Our target is a DUF3024 domain-containing protein from Pseudonocardiaceae: MSPVPEFALRQVERWCAQKVPERMRDEIRVECKRRGRSLTIVERRAPSPLLGSDWTEQKVAQLRLGEDDVWSVMWADRNGRWRSYPEAPRAAQPVPLLEEIDSNPHGVFWG

Our starting binder is a nanobody, numbered sequentially along its chain: QVQLQESGGGLVQAGGSLRLSCAASGNTRDINFMGWYRQAPGKEREFVAAIFGNRPFNYADSVKGRFTISRDNAKNTVYLQMNSLKPEDTAVYYCASSSGDYWGQGTQVTVSS

Predicted starting complex, target first:
């Protein structure tokens, strides 16, 4: 079984790169981590006296490609566990789910 | 296209509080990283606070501990809670996207002694 299609991975990576102006990349980044058929989106913030010596990592959302090749989106609860997000219908492409993460109408994405 | 509209400004005595609102309409893709800026007469516009996603990103040193940035995603609105106001906080307050592409028209805050 292949991991995610390359086009979908590049689409999510491009979306992540667009979340932060280039001038701010030394302070904050949005990154996509692929594992199998899941794309995990994280927010990372640079080291500082208040944040510690390492870049932090906050779960934003996870996109999952099902066996039927249809995407769903998950959010992370306060314990860091992924939970289903039925408010967004499953989709043939990542874009509609990325739009839901952007609008964040229920406040569950972005930590 | 995003349109930003500030509200909540006014006249308040030193030590008082105000809450500014920044209502956004249009493409919500571009408003995840938002900030407040202010400009006093005859001065350069200066950074006040920014929010990324659901969490504050940074505050200017002059407002840390007194101002709090937050948002209500259901209303597409970013807030600036201003406590312990000082005359030095008198300015026109603007909300803006951190990209610099979208700015509101500003709301006046005047803090009297």
């Amino acid at each position: 079984m292949s991991p995610v299609p390359e086009f979908a991975l590049r689409q999510v990576e491009r979306w992540c790169a667009q979340k932060v102006p280039e001038r701010m990349r030394d302070e904050i980044r949005v990154e996509c981590k692929r594992r199998g058929r899941s794309l995990t989106i994280v927010e990372r913030r640079a080291p500082s006296p208040l944040l510690g010596s390492d870049w932090t990592e906050q779960k934003v959302a996870q996109l999952r490609l099902g066996e039927d090749d249809v995407w769903s989106v998950m959010w992370a609860d306060r314990n860091g566990r992924w939970r289903s997000y039925p408010e967004a219908p499953r989709a043939a492409q990542p874009v509609p789910l990325l739009e839901e993460i952007d609008s964040n109408p229920h406040g569950v994405f972005w930590g | 296209q995003v349109q930003l509209q500030e509200s909540g400004g006014g006249l308040v005595q030193a030590g008082g509080s105000l809450r500014l609102s920044c209502a956004a309409s249009g493409n919500t893709r571009d408003i995840n990283f938002m900030g407040w800026y202010r400009q006093a007469p005859g001065k350069e516009r200066e950074f006040v606070a920014a929010i990324f996603g659901n969490r504050p990103f940074n505050y200017a040193d002059s407002v840390k501990g007194r101002f709090t940035i937050s948002r209500d995603n259901a209303k597409n609105t970013v807030y600036l809670q201003m406590n312990s106001l000082k005359p030095e906080d008198t300015a026109v307050y603007y909300c803006a996207s951190s990209s610099g592409d979208y700015w509101g028209q500003g709301t006046q805050v005047t803090v009297s002694s």

The target site combines helical residues such as K19, R23 and M24, strand residues such as I28, E43 and R45, and a loop around W110. Every structure and outcome here is computed, and none is an experimental finding.

We begin with N32L and S98R. The binder's N32, in CDR1, rests against target W110, while S98, in CDR3, hydrogen-bonds through its backbone to target R23. According to the structural model, the pair increases binding, and this mutant becomes the running best. L32 touches target K19 as well as W110, R98 keeps the backbone bond, and binder N54 gains contact with W110. Leucine plausibly suits the indole ring and lysine's hydrocarbon stem, though either substitution could be responsible.

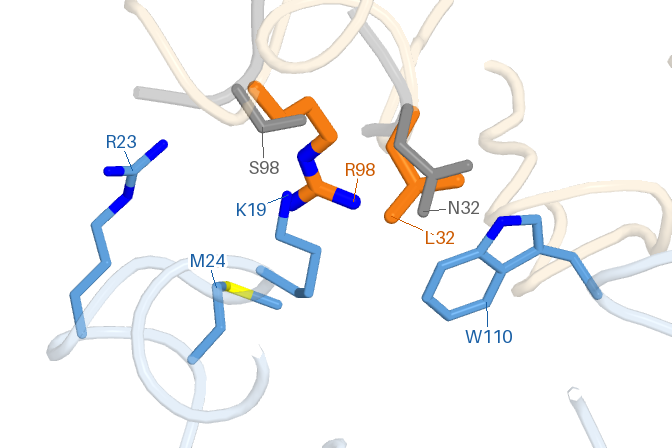
N32L and S98R near target K19, R23, M24 and W110, with old side chains gray, new ones orange and target residues blue. The close-ups each come from a single predicted structure, whose polar contacts are dashed; some don't hold up in repeat predictions, and the text doesn't count them.

Now take F52R and R55I, in CDR2. F52 sits among target V20, I28, V30, E43 and W110, and R55 forms a salt bridge with E43, close to the target's positive R45. This variant is predicted to lose much of its affinity. No reliable pose emerges, but putting charge into a largely hydrophobic patch and removing a salt bridge could both be costly.

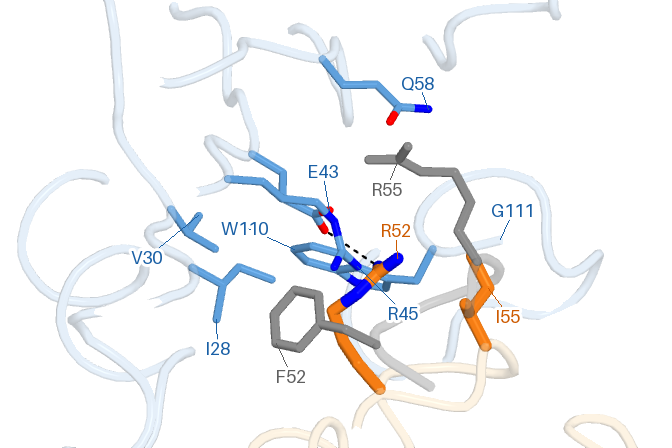
F52R and R55I with target I28, V30, E43, R45 and W110.

In CDR1 we try T28P and I31Q. The binder's T28 only grazes target D102 and S103, and I31 has no lasting contact. If both are made, binding is likely to be better, so we carry them forward. P28 settles against D102 and S103, while Q31 still finds no steady partner. Proline may fit that surface or stiffen the loop, although glutamine could contribute indirectly.

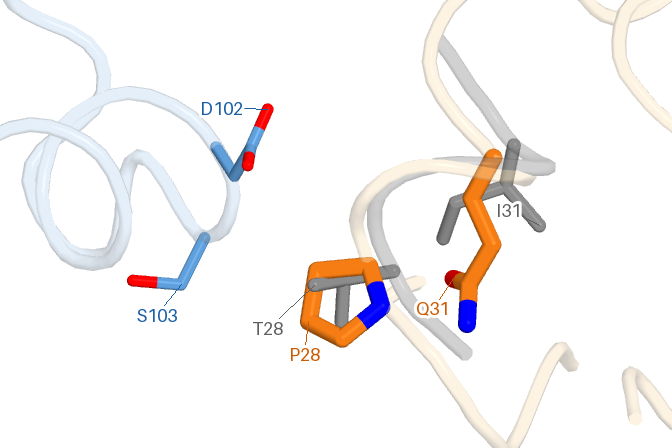
T28P and I31Q with target D102 and S103.

Next come F52L and G53N. F52 occupies its hydrophobic patch, and G53 brushes target W110. The binder bearing both is predicted to engage the target far less tightly than the running best does. It has no dependable pose. Leucine may be a poor replacement for the flat ring, or the turn may need glycine's small size and flexibility.

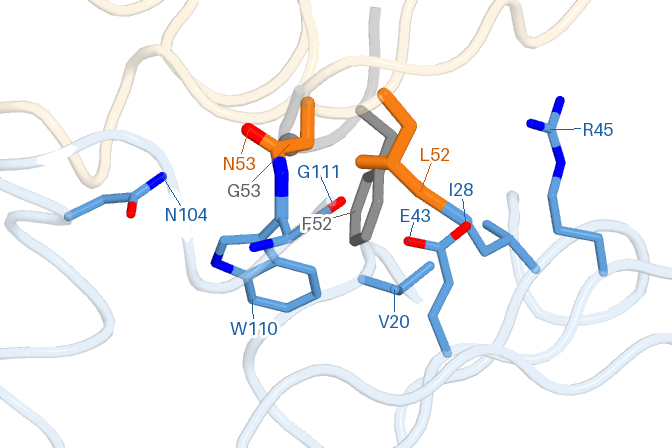
F52L and G53N with target V20, I28, E43 and W110.

Consider R55K with S99K. R55 pairs with target E43 and leans on Q58, while S99, in CDR3, lightly touches target K19 and P21. Compared with the running best, these substitutions produce looser binding in the model. K55 hydrogen-bonds to Q58 but loses the salt bridge and remains near R45, and K99 has no steady contact. Positive charge alone may not replace arginine's reach and broad guanidinium group.

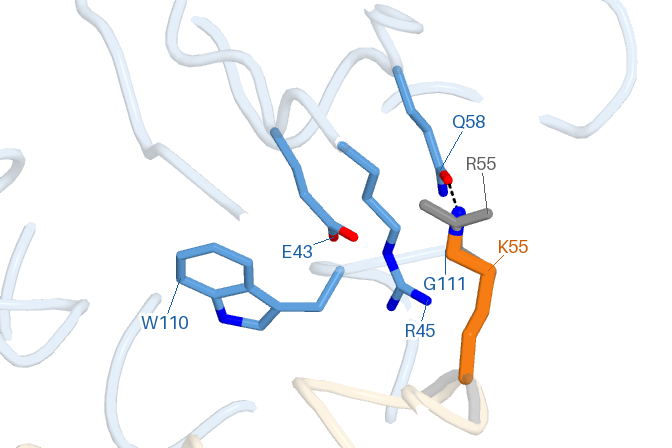
R55K with target E43, R45 and Q58.

R55L and R98F replace the arginine bridging to target E43 and the one whose backbone bonds to target R23. There is reason to expect that they make binding weaker. L55 touches only target G111, and F98 just skims P21 and R23. The new hydrophobic contacts seem too meagre to repay the lost polar ones.

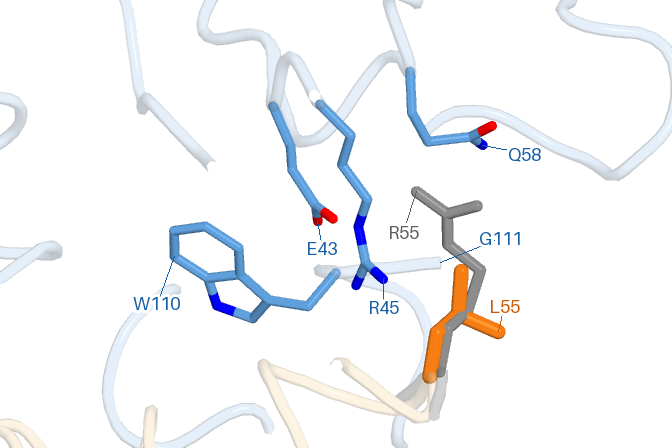
R55L with target E43, R45, Q58 and G111.

We turn to R29S and F57W. R29, in CDR1, makes glancing contact with target K19 and D102, and F57, in CDR2, lies against target M24, E27 and I28. According to the model, the pair increases binding, giving us a new running best. S29 hydrogen-bonds to K19, and W57 keeps the old contacts while reaching target R45. Binder F33, F52 and R98 also gain contacts, with target I28, R45 and Q18 respectively. A larger ring and a small polar partner for lysine may both help.

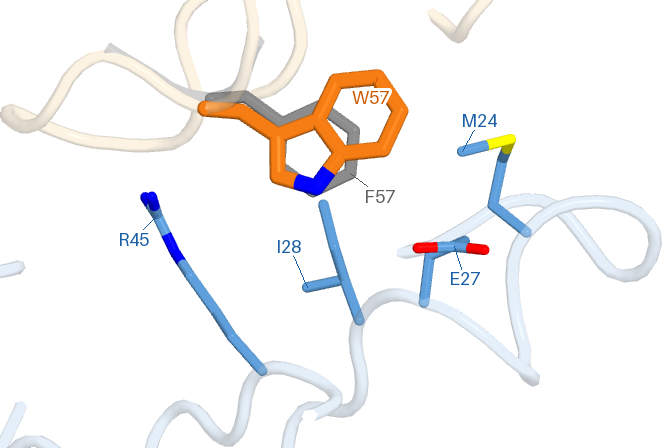
F57W with target M24, E27, I28 and R45.

What about W57L and R98G? W57 spans target M24, E27, I28 and R45, while R98 touches target P21 and hydrogen-bonds to Q18 and R23. This variant loses affinity in the prediction. L57 retains only I28, G98 retains only the backbone bond to R23, and binder S99 loses its hold on R23 and M24. The smaller residues probably cover too little surface.

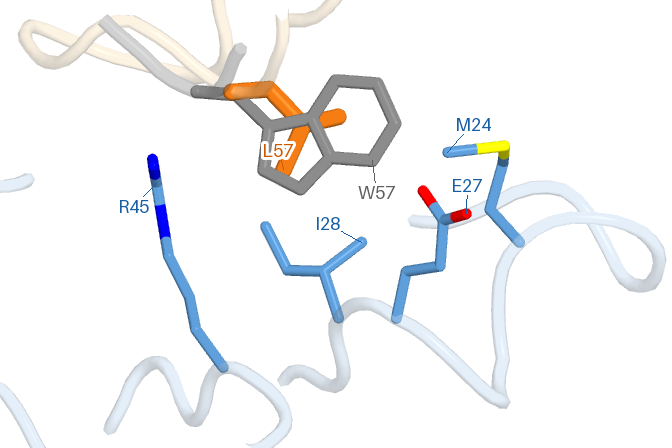
W57L with target M24, E27, I28 and R45.

R55L returns, this time with D101Y in CDR3. R55 forms a salt bridge with target E43, and D101 forms one with target R23. If both are replaced, binding is likely to be much poorer. The model cannot place this binder with confidence. The outcome is worse than with R55L and R98F, perhaps because both charge pairs disappear together.

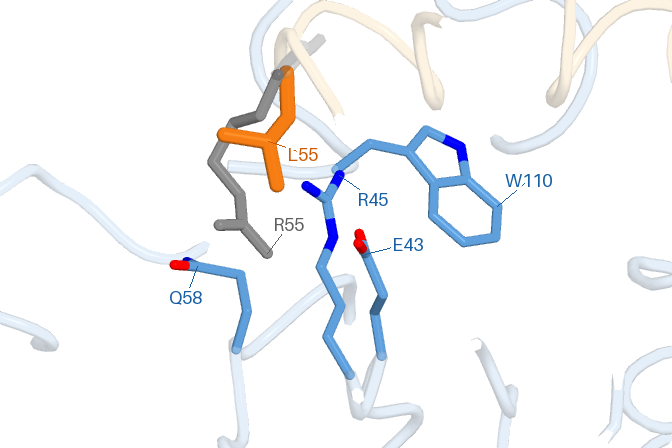
R55L laid onto the earlier design's pose, with target E43, R45, Q58 and W110.

Now we pair R55K with G100L. R55 contacts target E43, R45 and Q58, while G100, in CDR3, sits at the edge of target R23. This binder is expected to engage the target far less tightly than the running best does. Lysine again bonds to Q58 and misses E43, and L100 finds no stable partner. Binder R98 loses Q18 and P21 and lies near the like-charged R23, so a disturbed CDR3 may add to the cost.

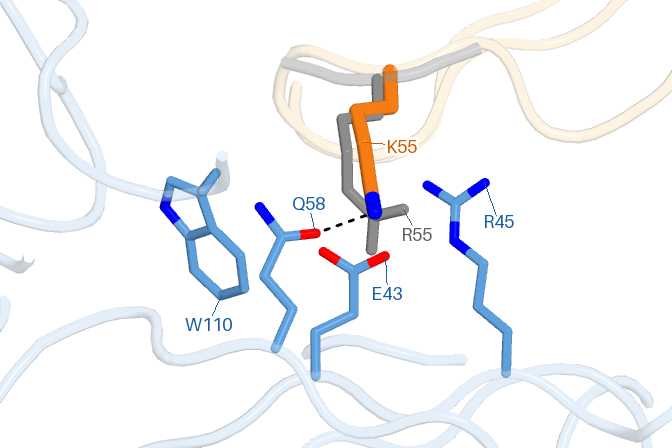
R55K with target E43, R45 and Q58.

L32E and F52H alter two residues that touch target W110. L32 also meets target K19, and F52 lies over V20, I28 and V30. Compared with the running best, the pair produces far looser predicted binding, without a trustworthy pose. Glutamate might in principle pair with K19, but both replacements bring polarity to a surface that seems to prefer hydrophobic cover.

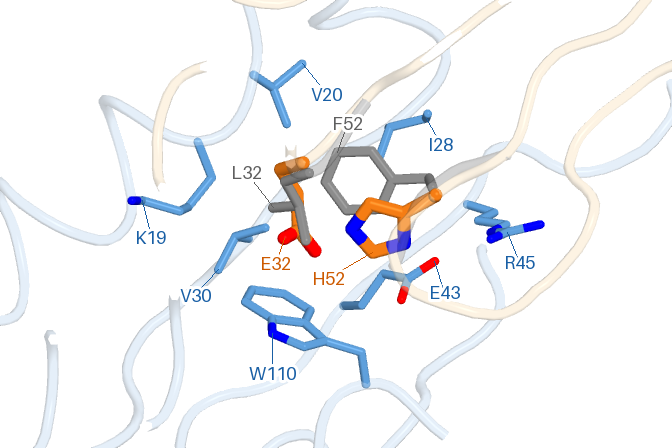
L32E and F52H laid onto the earlier design's pose, with target K19, V20, I28, V30 and W110.

With R55Y and R98F, aromatic rings replace the arginines facing target E43 on one side and Q18, P21 and R23 on the other. We have reason to expect much weaker binding. Y55 keeps only a backbone bond to target R45, and F98 makes little contact. Binder N54 also loses hydrogen bonds to target N104 and G111, suggesting that the disruption spreads along CDR2.

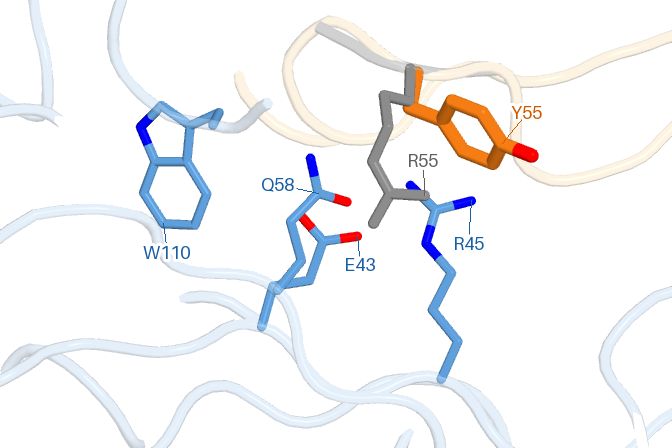
R55Y with target E43, R45, Q58 and W110.

Next, S29T and R55F change the serine bonded to target K19 and the arginine paired with target E43. According to the model, they sharply decrease binding, and no convincing pose is found. Threonine preserves a hydroxyl, whereas phenylalanine cannot form a salt bridge, which makes R55F the likelier, though unproven, cause.

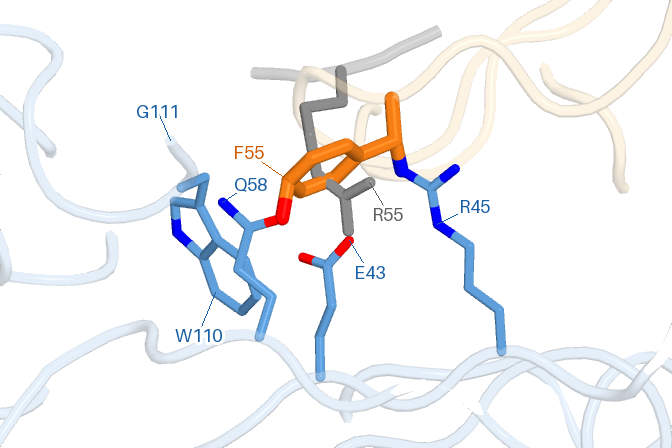
R55F with target E43, R45, Q58 and W110.

Take S29F and S99G. S29 hydrogen-bonds to target K19, while S99 touches target M24 and bonds through its backbone to R23. The variant is predicted to suffer a large loss of affinity. F29 lies against target Q18 and K19 without the hydrogen bond, G99 keeps R23 but loses M24, and binder F33 exchanges target I28 for P21. These modest changes do not fully explain so large a drop.

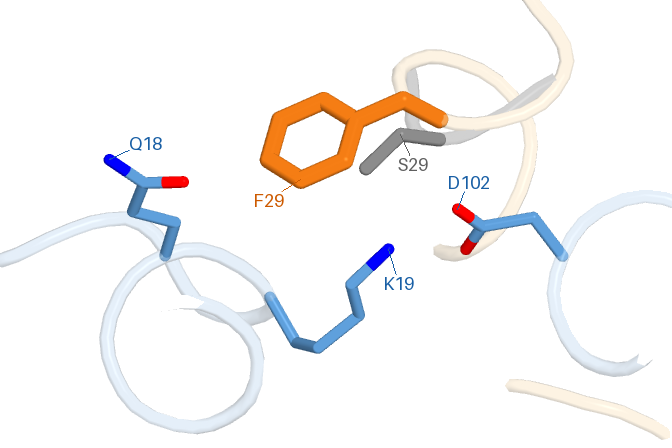
S29F with target Q18, K19 and D102.

F33L and R98G shrink a CDR1 ring resting on target M24 and I28, and the arginine touching target Q18, P21 and R23. If both are made, binding is likely to be far poorer. L33 keeps only M24, G98 has no lasting contact, and binder S99 lets go of R23 and M24. As with the earlier R98G mutant, this suggests that R98 helps position CDR3.

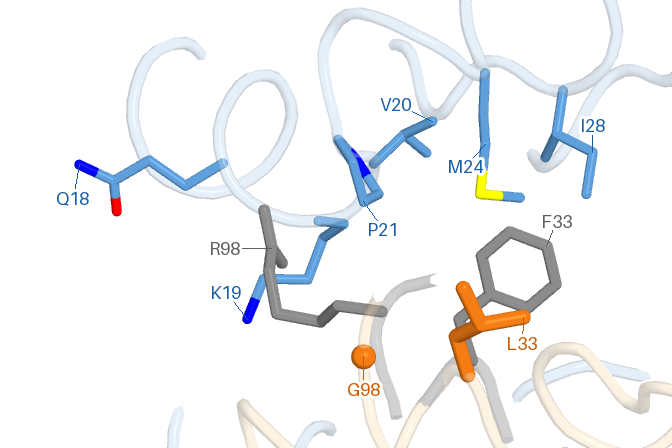
F33L and R98G with target Q18, P21, M24 and I28.

We also combine L32E and R55I, replacing the leucine against target K19 and W110 and the arginine bridging to target E43. This binder is predicted to engage the target far less tightly than the running best does. Its pose is uncertain, but losing hydrophobic cover and a salt bridge together is a plausible explanation.

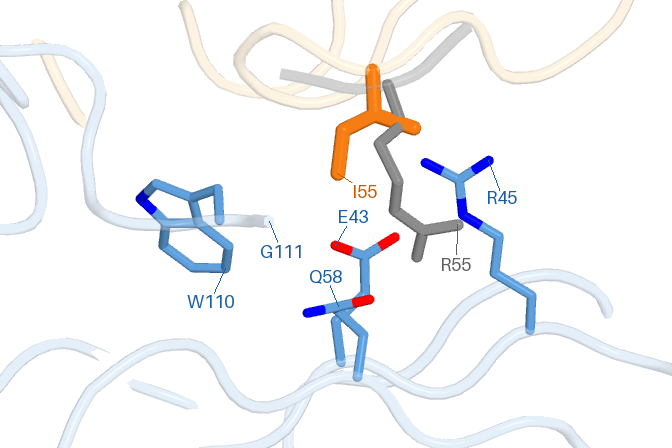
R55I laid onto the earlier design's pose, with target E43, R45, Q58 and W110.

The overall best carries T28P, R29S, I31Q, N32L, F57W and S98R. It has a confidently modelled interface and is predicted to bind far better than the starting nanobody.

Its sequence is: QVQLQESGGGLVQAGGSLRLSCAASGNPSDQLFMGWYRQAPGKEREFVAAIFGNRPWNYADSVKGRFTISRDNAKNTVYLQMNSLKPEDTAVYYCASRSGDYWGQGTQVTVSS

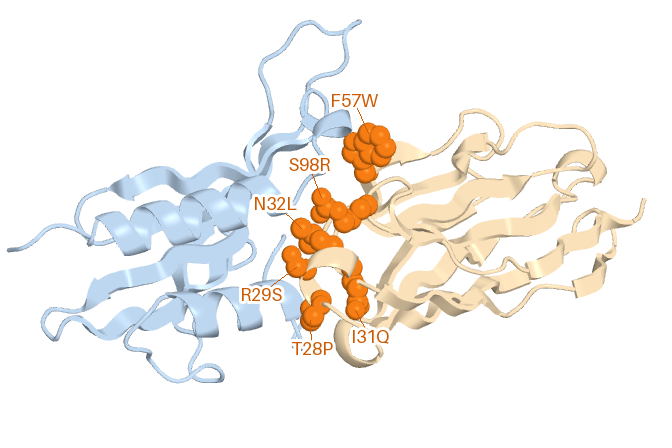
The final complex, with the target pale blue, the binder pale orange and side chains that differ from the start as orange spheres.

So what does this target want? Substitutions came in pairs, so individual preferences remain inferences. The predictions favor a hydrophobic core on the binder: F52 over target V20, I28, V30 and W110, L32 against K19 and W110, and the large rings of F33 and W57 over M24 and I28.

Around that core, they favor specific polar partners. Binder R55 pairs with target E43, and every mutant replacing it fares worse, even with lysine. Binder N54, never substituted, hydrogen-bonds to the loop around target W110. In CDR3, R98 reaches target Q18 and P21, S99 meets M24, and D101 pairs with R23. In CDR1, the preference is for compact residues, P28 against target D102 and S103, and S29 bonded to K19.

The predictions argue against adding polarity to the core, shrinking its rings, trading salt bridges for hydrophobic bulk, or replacing the binder's R98 and S99 with glycine.